An isoleucine in a surface loop, flanked by the side chains of neighboring strands, marked one side of a largely nonpolar site on 8-oxo-dGTP diphosphatase from Bacillota. An 80-residue helical minibinder was modelled against this site. All structures and effects on binding were computed rather than measured, and they may be mistaken.

Target sequence: MRMPLPVMAAIIQQGDQVLLCQRKEGALAGKWEFPGGKIENGETPEECLVREIQEELGITIQVGDIFQAVHSHYEHGDFLIIGYLARHVSGEITLRVHSACAWVDCRQLDNYDLADANIPIARSLKEKCNSTRTGVGSDGGTN

Starting binder sequence: DDTEFLRELMRRFREEGGNYIAAFFMFFIIVESVEEGVDEEEFLERAEEYFEERGYELSEPTREFVAELFREFRRFRRRQ

Predicted complex (target, then binder):
């Protein structure tokens, strides 16, 4: 059994928008992704994402719950992508490893050339976003 | 779904003081084993192989823990 490499991904939210980042180099250069990285020994997944996002984008995030896990088969290896919901807390985005970033409406994610592993996540986000907008009548209240 | 099972597995690993990288690998082994239709004995051999490759044995409490997770996920998938 070939064991996939676990990779943490942050679905960084601001209202109905999420942050996509464009890969600068490597086999997937030019593809868009949810930013993140490899978990290290002694880290929680949440610590990994806070560290990776600070290193890559210079911002502070608060990490929420697991949104989706995707097993992806690439020519260069297998990956288990674990997408965590997160929200932007503070800081201005500084591109340290990506060529571009964009805040993208959850319904428009499929307009971006996403890395394969991120496509199911984007699809699920679009479905969730459409469900809350077009769902049965609003409950209107606060709890 | 597989994500809901992963959330539950992570919750239990946090309670046990487990290694999060090991939790992700165990999630993968369980899902693949159930999808392939292997029985519990073969699942446990795969799990033991993973731990052996990392230089230690699957303790009896941990063995029962992962066997229960496998049975739970298998029951869930059979209803789907």
């Amino acid at each position: 059994m070939r064991m996939p490499l676990p990779v943490m991904a942050a679905i960084i939210q601001q209202g109905d928008q999420v942050l996509l980042c464009q890969r600068k180099e490597g086999a997937l250069a030019g593809k868009w992704e949810f930013p993140g990285g490899k978990i290290e020994n002694g880290e929680t997944p949440e610590e990994c994402l806070v560290r990776e996002i600070q290193e890559e984008l210079g911002i502070t995030i608060q990490v929420g719950d697991i949104f989706q896990a995707v097993h992806s088969h690439y020519e260069h290896g297998d990956f288990l992508i674990i997408g965590y919901l997160a929200r932007h807390v503070s800081g201005e985005i500084t591109l340290r490893v990506h060529s571009a970033c964009a805040w993208v409406d959850c319904r428009q994610l499929d307009n971006y050339d996403l890395a394969d592993a991120n496509i199911p996540i984007a699809r699920s986000l679009k479905e969730k976003c459409n469900s809350t907008r077009t769902g049965v009548g609003s409950d209107g209240g606060t709890n | 779904d597989d994500t809901e099972f992963l959330r539950e597995l992570m919750r239990r690993f946090r309670e046990e003081g487990g290694n999060y990288i090991a939790a992700f690998f165990m999630f993968f082994i369980i899902v693949e084993s159930v999808e392939e239709g292997v029985d519990e004995e073969e699942f446990l051999e795969r799990a033991e192989e993973y731990f052996e490759e990392r230089g230690y044995e699957l303790s009896e409490p941990t063995r029962e823990f992962v066997a229960e997770l496998f049975r739970e996920f298998r029951r869930f998938r059979r209803r789907q």

In the starting model, binder helix 1 lay against that isoleucine, Ile66, and reached the target's Pro45, Glu46 and Ile82. Helix 2 covered a stretch running from the target's N-terminal methionines past Pro6 and Met8 to Thr44 and Pro45. Each trial made one substitution in the working design, the best binder up to that point.

## Trial 1: position 7

Valine in place of Arg7, in helix 1, ranked worse than the starting design. The arginine had rested against the target's Ile66 and hydrogen-bonded to its backbone. Valine only grazed that residue, probably because it was too short, and it had no side-chain donor for the bond.

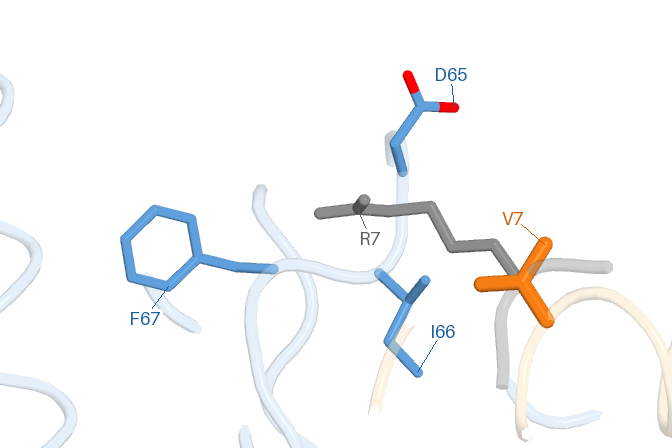
Valine (orange) in place of Arg7 (gray), with target residues Asp65, Ile66 and Phe67 in blue. The close-ups each come from a single predicted structure, whose polar contacts are dashed; the text counts only contacts that most of the models share.

## Trial 2: position 46

With asparagine in place of Arg46, in helix 3, predicted affinity was essentially unchanged. Neither side chain made a lasting contact with the target. Binder Arg7 stopped packing against the target's Ile66, at no evident cost. Arg46 was retained.

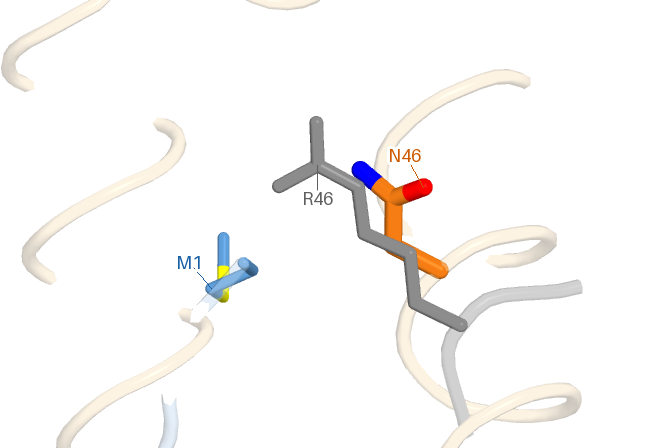
Asparagine in place of Arg46, with target Met1.

## Trial 3: position 20

Leucine in place of Tyr20, in helix 2, was predicted to destabilize the complex. Both residues lay against the target's Thr44 and Pro45, so the contacts alone did not explain the result. Aromatic rings often stack well on proline, and tyrosine may have offered the better surface.

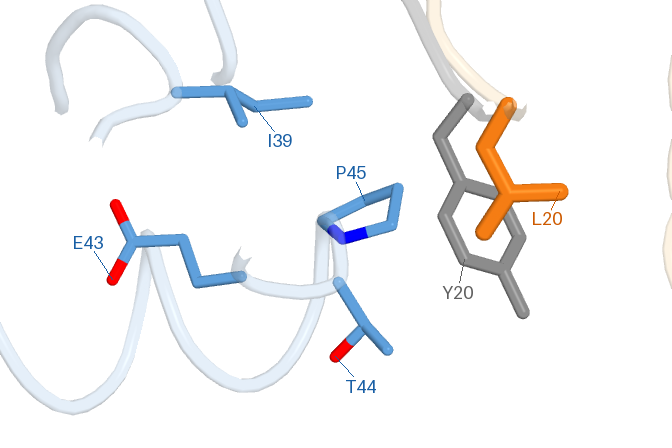
Leucine in place of Tyr20, with target Ile39, Glu43, Thr44 and Pro45.

## Trial 4: position 27

Valine in place of Phe27, in helix 2, ranked far worse, and the binder could no longer be placed reliably. The phenylalanine had only brushed the target's Ala69 and Leu80. So large an effect suggested that the ring might also support the binder's own helical packing.

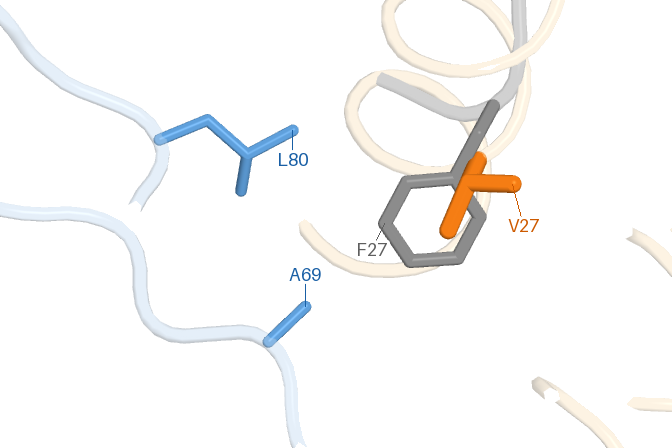
Valine in place of Phe27, with target Ala69 and Leu80.

## Trial 5: position 10

Predicted affinity was much lower with tryptophan in place of Met10, in helix 1. The methionine had leaned on the target's Pro45, whereas the variant gave no trustworthy model of the complex. A rigid indole may not have fitted where a slender, flexible chain did.

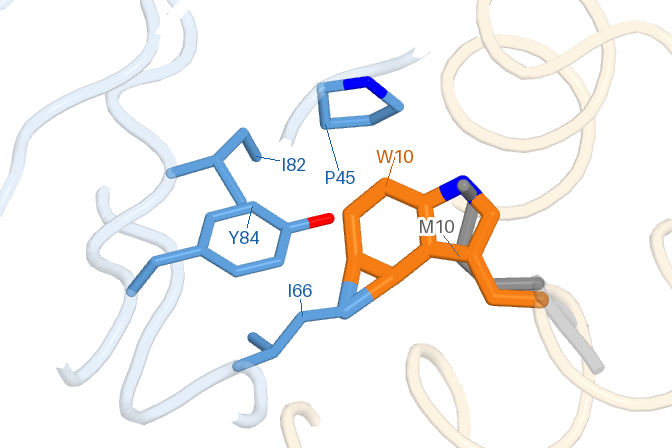
Tryptophan in place of Met10, with target Pro45, Ile66, Ile82 and Tyr84.

## Trial 6: position 6

Phenylalanine in place of Leu6, in helix 1, was predicted to destabilize the complex severely. Leucine had nestled against the target's Ile66 and Ile82, and with phenylalanine the binding arrangement became uncertain. Since both side chains are hydrophobic, size or shape was the likelier problem.

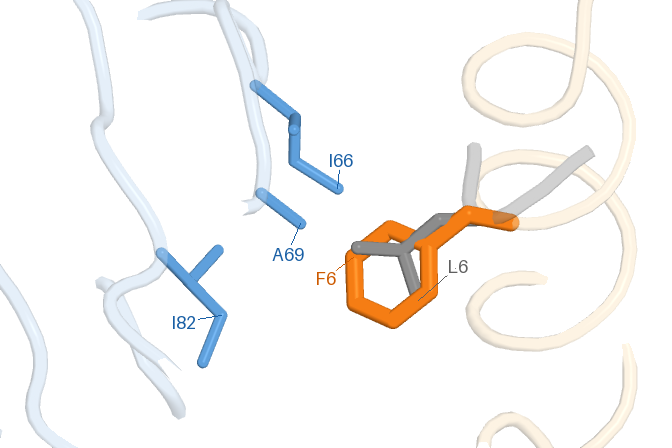
Phenylalanine in place of Leu6, with target Ile66, Ala69 and Ile82.

## Trial 7: position 14

The design with histidine in place of Arg14, in helix 1, ranked worse. Arginine had formed a salt bridge with the target's Glu46, while the shorter, mostly neutral histidine found no steady partner. This comparison alone could not separate the effect of losing the bridge from that of introducing a ring.

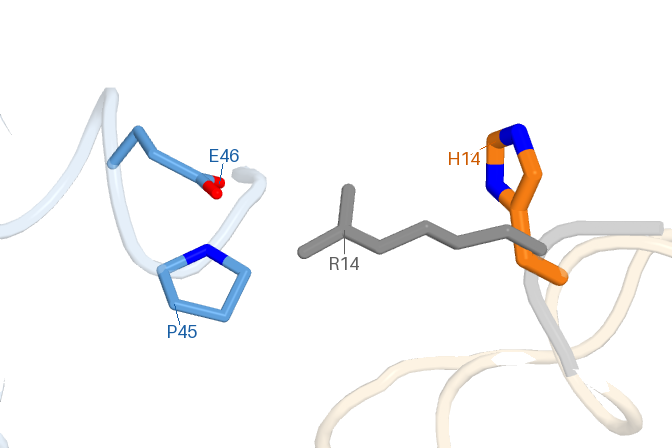
Histidine in place of Arg14, with target Pro45 and Glu46.

## Trial 8: position 6

Histidine in place of Leu6 gave a far lower predicted affinity. The leucine's fit against the target's Ile66 and Ile82 gave way to a complex that could not be modelled with confidence. Polar and nonpolar rings had now fared alike here, pointing to a preference for leucine's branched aliphatic shape.

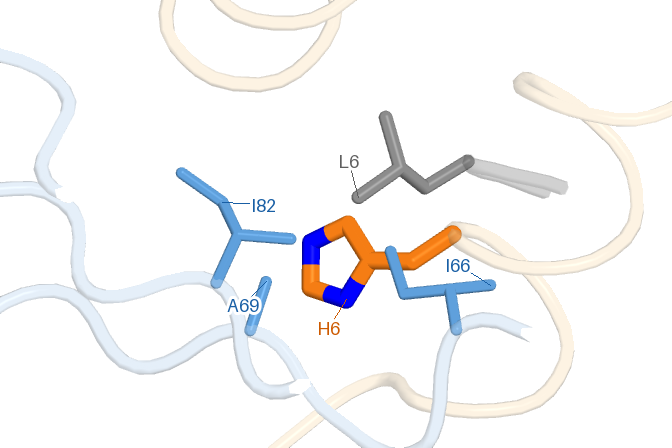
Histidine in place of Leu6, with target Ile66, Ala69 and Ile82.

## Trial 9: position 50

Valine in place of Tyr50, in helix 3, was predicted to stabilize the complex and entered the working design. Tyrosine had made no consistent target contact, but valine packed against the target's Met3, as did binder Arg54. The smaller side chain plausibly let this methionine settle against helix 3.

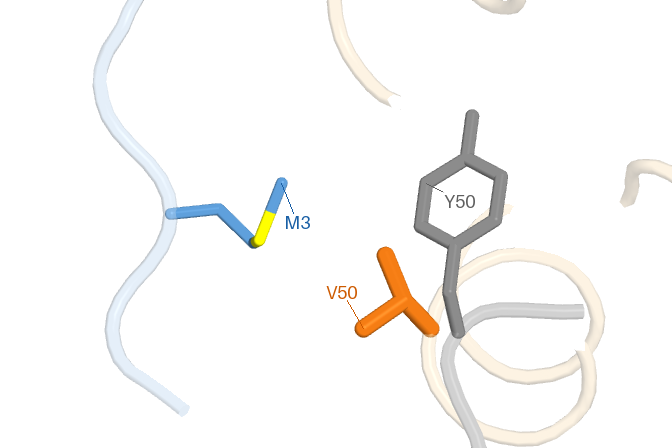
Valine in place of Tyr50, with target Met3.

## Trial 10: position 32

Methionine in place of Glu32, in helix 2, ranked level with the working design and was not adopted. Glutamate had been in slight contact with the target's Met1, and methionine packed against it more fully. A chain terminus is often mobile, which may have limited the value of that contact.

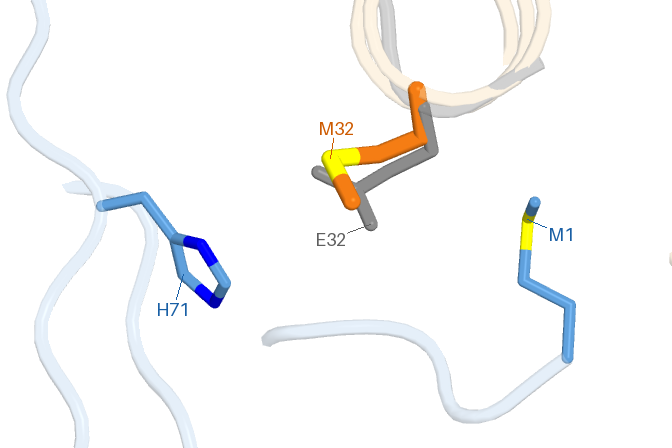
Methionine in place of Glu32, with target Met1 and His71.

## Trial 11: position 7

Phenylalanine in place of Arg7 lowered predicted affinity sharply. The ring kept neither the packing on the target's Ile66 nor the hydrogen bond to its backbone, and the salt bridge from binder Arg14 to target Glu46 also disappeared. Together with the valine result, this suggested that a long, flexible side chain with a polar tip suited the position.

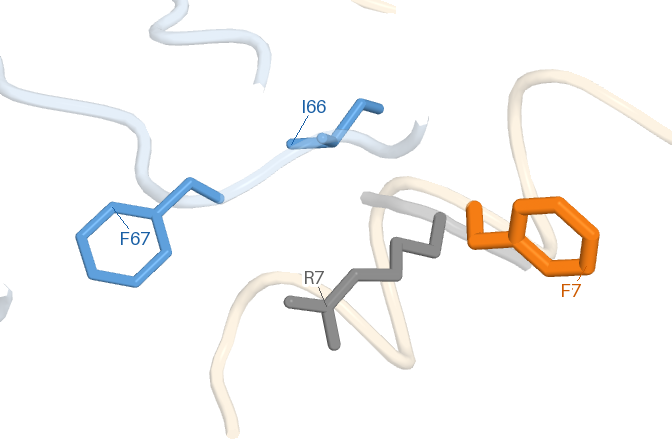
Phenylalanine in place of Arg7, with target Ile66 and Phe67.

## Trial 12: position 28

Tyrosine in place of Phe28, in helix 2, left the predicted stability of the complex about the same. Either ring contacted the target's Met1, Met3, Pro4 and His71, so the hydroxyl appeared to be tolerated. Binder Glu32 gained packing against target Met1 without clear benefit, and Phe28 stayed.

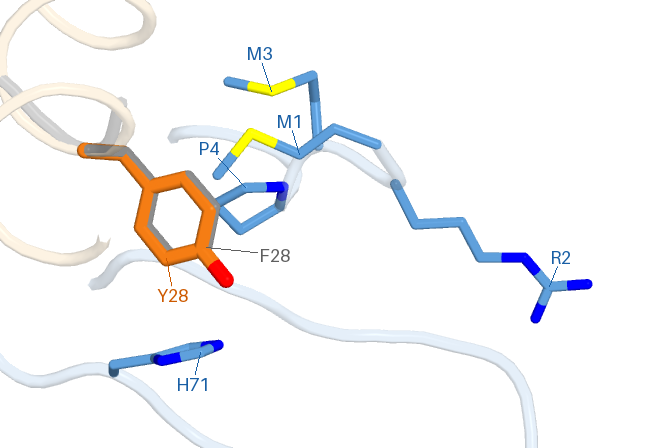
Tyrosine in place of Phe28, with target Met1, Arg2, Met3, Pro4 and His71.

## Trial 13: position 10

With phenylalanine in place of Met10, the design ranked far worse. In the working design, methionine lightly touched the target's Pro45, Ile66 and Tyr84. The ring pressed against the first two, and binder Phe24 gained target Leu80. However, binder Phe25 lost target Pro6 and binder Ile29 lost target Met1. As with tryptophan, a bulky ring may have disturbed how the binder sat.

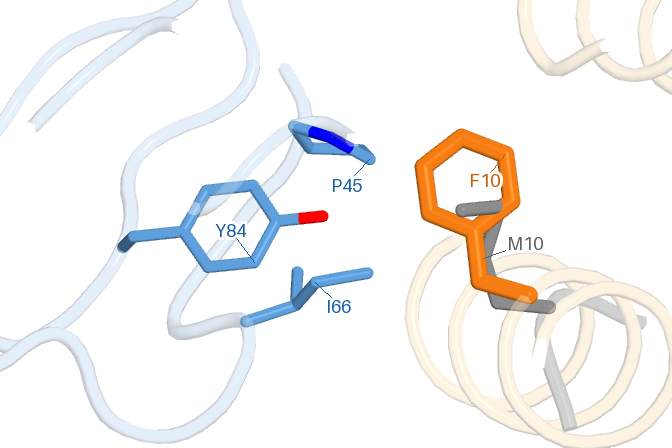
Phenylalanine in place of Met10, with target Pro45, Ile66 and Tyr84.

## Trial 14: position 25

Predicted affinity hardly moved with tyrosine in place of Phe25, in helix 2. Both rings covered the target's Met3 and Pro6, and the added hydroxyl brought no new contact. The working design kept phenylalanine.

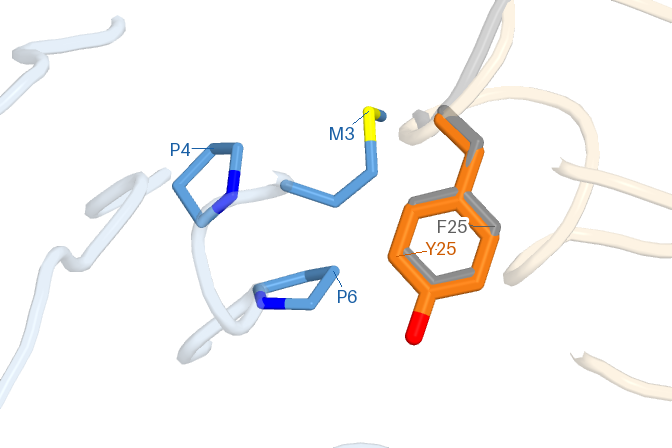
Tyrosine in place of Phe25, with target Met3, Pro4 and Pro6.

## Trial 15: position 27

Proline in place of Phe27 was predicted to destabilize the complex greatly. Phenylalanine had been packing against the target's Leu80, and no dependable placement emerged for the variant. Proline interrupts helical hydrogen bonding, but the similar outcome with valine suggested that losing the large ring was itself costly.

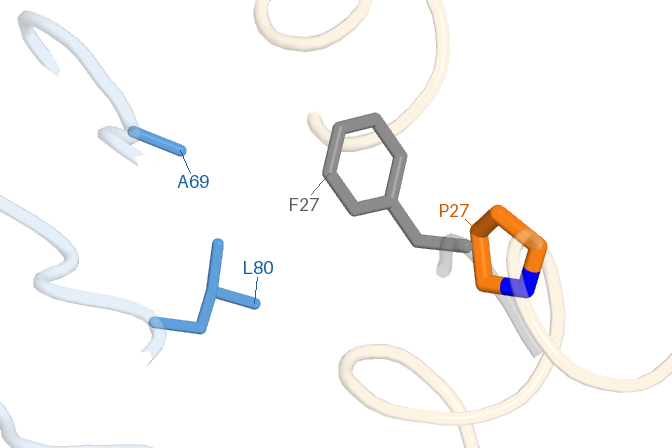
Proline in place of Phe27, with target Ala69 and Leu80.

## Trial 16: position 14

Glycine in place of Arg14 ranked better and was carried forward. The salt bridge to the target's Glu46 was lost, and glycine made no stable contact of its own. Three contacts appeared along helix 2, where binder Phe24, Phe27 and Glu32 met target Ile39, Ala69 and Met1, respectively. Removing the side chain may have let the binder reseat slightly. Histidine had also broken the bridge, so that loss alone could not account for its poorer result.

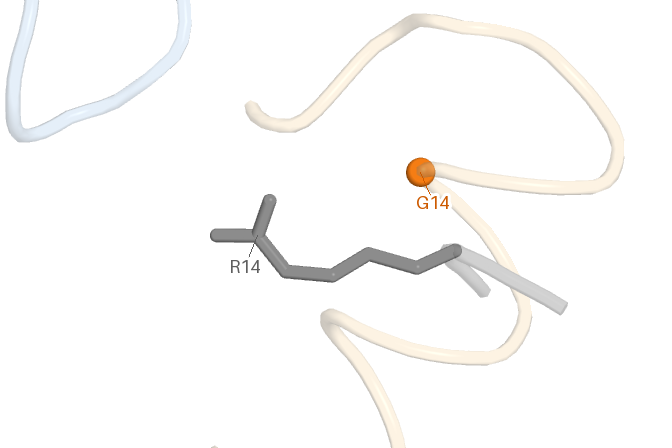
Glycine in place of Arg14, with the previous binder superimposed on the new pose and no target residue near enough to be drawn.

## Trial 17: position 24

Predicted affinity fell steeply with histidine in place of Phe24, in helix 2. Phenylalanine had sat among the target's Pro6, Met8, Ile39 and Ile82, and histidine kept all but Ile39. Binder Glu32 gained packing and a hydrogen bond with target His71, which did not compensate. Burying a polar imidazole in such nonpolar surroundings was probably unfavorable.

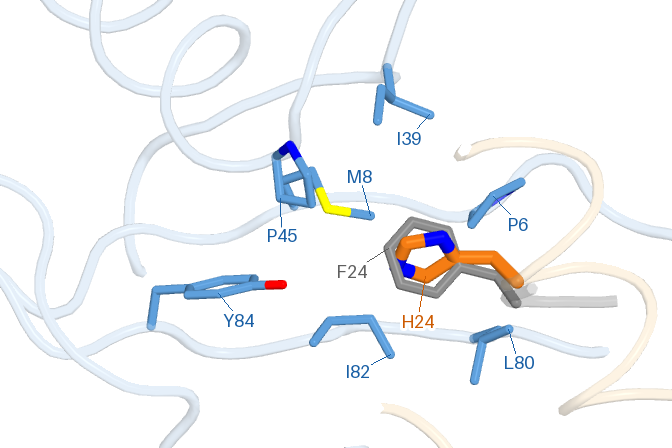
Histidine in place of Phe24, with target Pro6, Met8, Ile39, Pro45, Leu80, Ile82 and Tyr84.

## Trial 18: position 20

Alanine in place of Tyr20 ranked worse. Of the tyrosine's two target partners, alanine reached Pro45 but not Thr44, and binder Phe24 lost its contact with target Ile39. Neither leucine nor alanine had matched tyrosine, consistent with a preference for a broad aromatic face here.

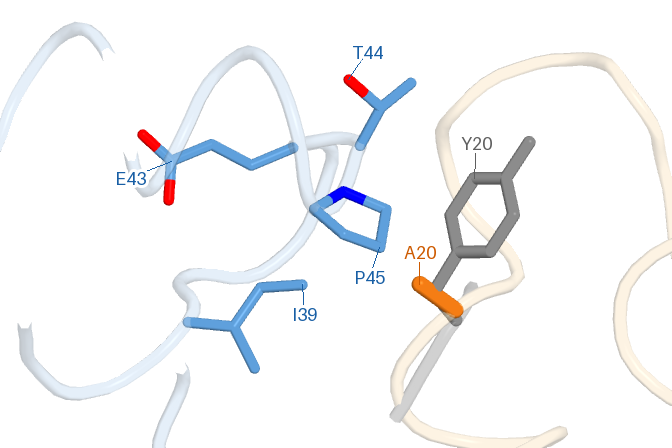
Alanine in place of Tyr20, with target Ile39, Glu43, Thr44 and Pro45.

## Trial 19: position 3

Valine in place of Thr3, in helix 1, raised predicted affinity and was kept. Threonine had packed against the target's Ile66, while valine contacted both Ile66 and Gln68. Exchanging a hydroxyl for a methyl group preserved the shape and probably made a better match to the isoleucine.

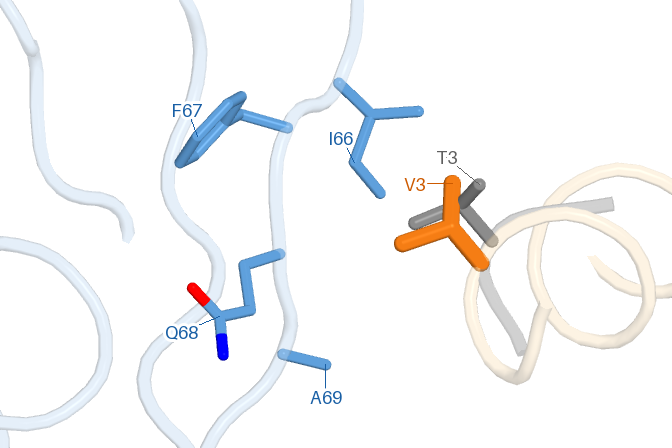
Valine in place of Thr3, with target Ile66, Phe67, Gln68 and Ala69.

## The final design

The best design overall combined valine in place of Thr3, glycine in place of Arg14 and valine in place of Tyr50. It ranked far better than the starting design, and its interface was predicted with confidence.

Final binder sequence: DDVEFLRELMRRFGEEGGNYIAAFFMFFIIVESVEEGVDEEEFLERAEEVFEERGYELSEPTREFVAELFREFRRFRRRQ

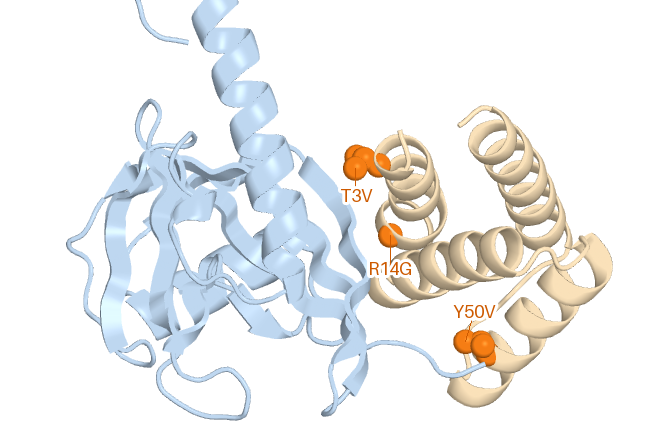
The whole final complex, with the target in pale blue, the binder in pale orange and the side chains that differed from the start as orange spheres.

## What the predictions favored

The predictions favored a mainly hydrophobic interface with closely matched side-chain shapes. On binder helix 1, Val3, Leu6, Arg7 and Met10 gathered around the target's Ile66. The preferred choices were a small nonpolar residue at position 3, a branched aliphatic one at 6, and long, flexible chains at 7 and 10. Glycine ranked best of the residues tried at position 14, so the salt bridge to target Glu46 appeared dispensable.

On helix 2, the predictions favored aromatic residues: Tyr20 over the target's Thr44 and Pro45, Phe24 in the nonpolar patch around target Pro6, Met8, Ile39 and Ile82, and Phe27 near target Ala69. Positions 25 and 28 accepted either phenylalanine or tyrosine against the target's N-terminal segment. On helix 3, a compact valine at position 50 suited target Met3, whereas the substitutions at binder positions 32 and 46 made little difference. The features to avoid, by these predictions, were rings at binder positions 6, 7, 10 and 14, a short side chain at 7, a polar ring at 24, and smaller nonaromatic residues at 20 and 27.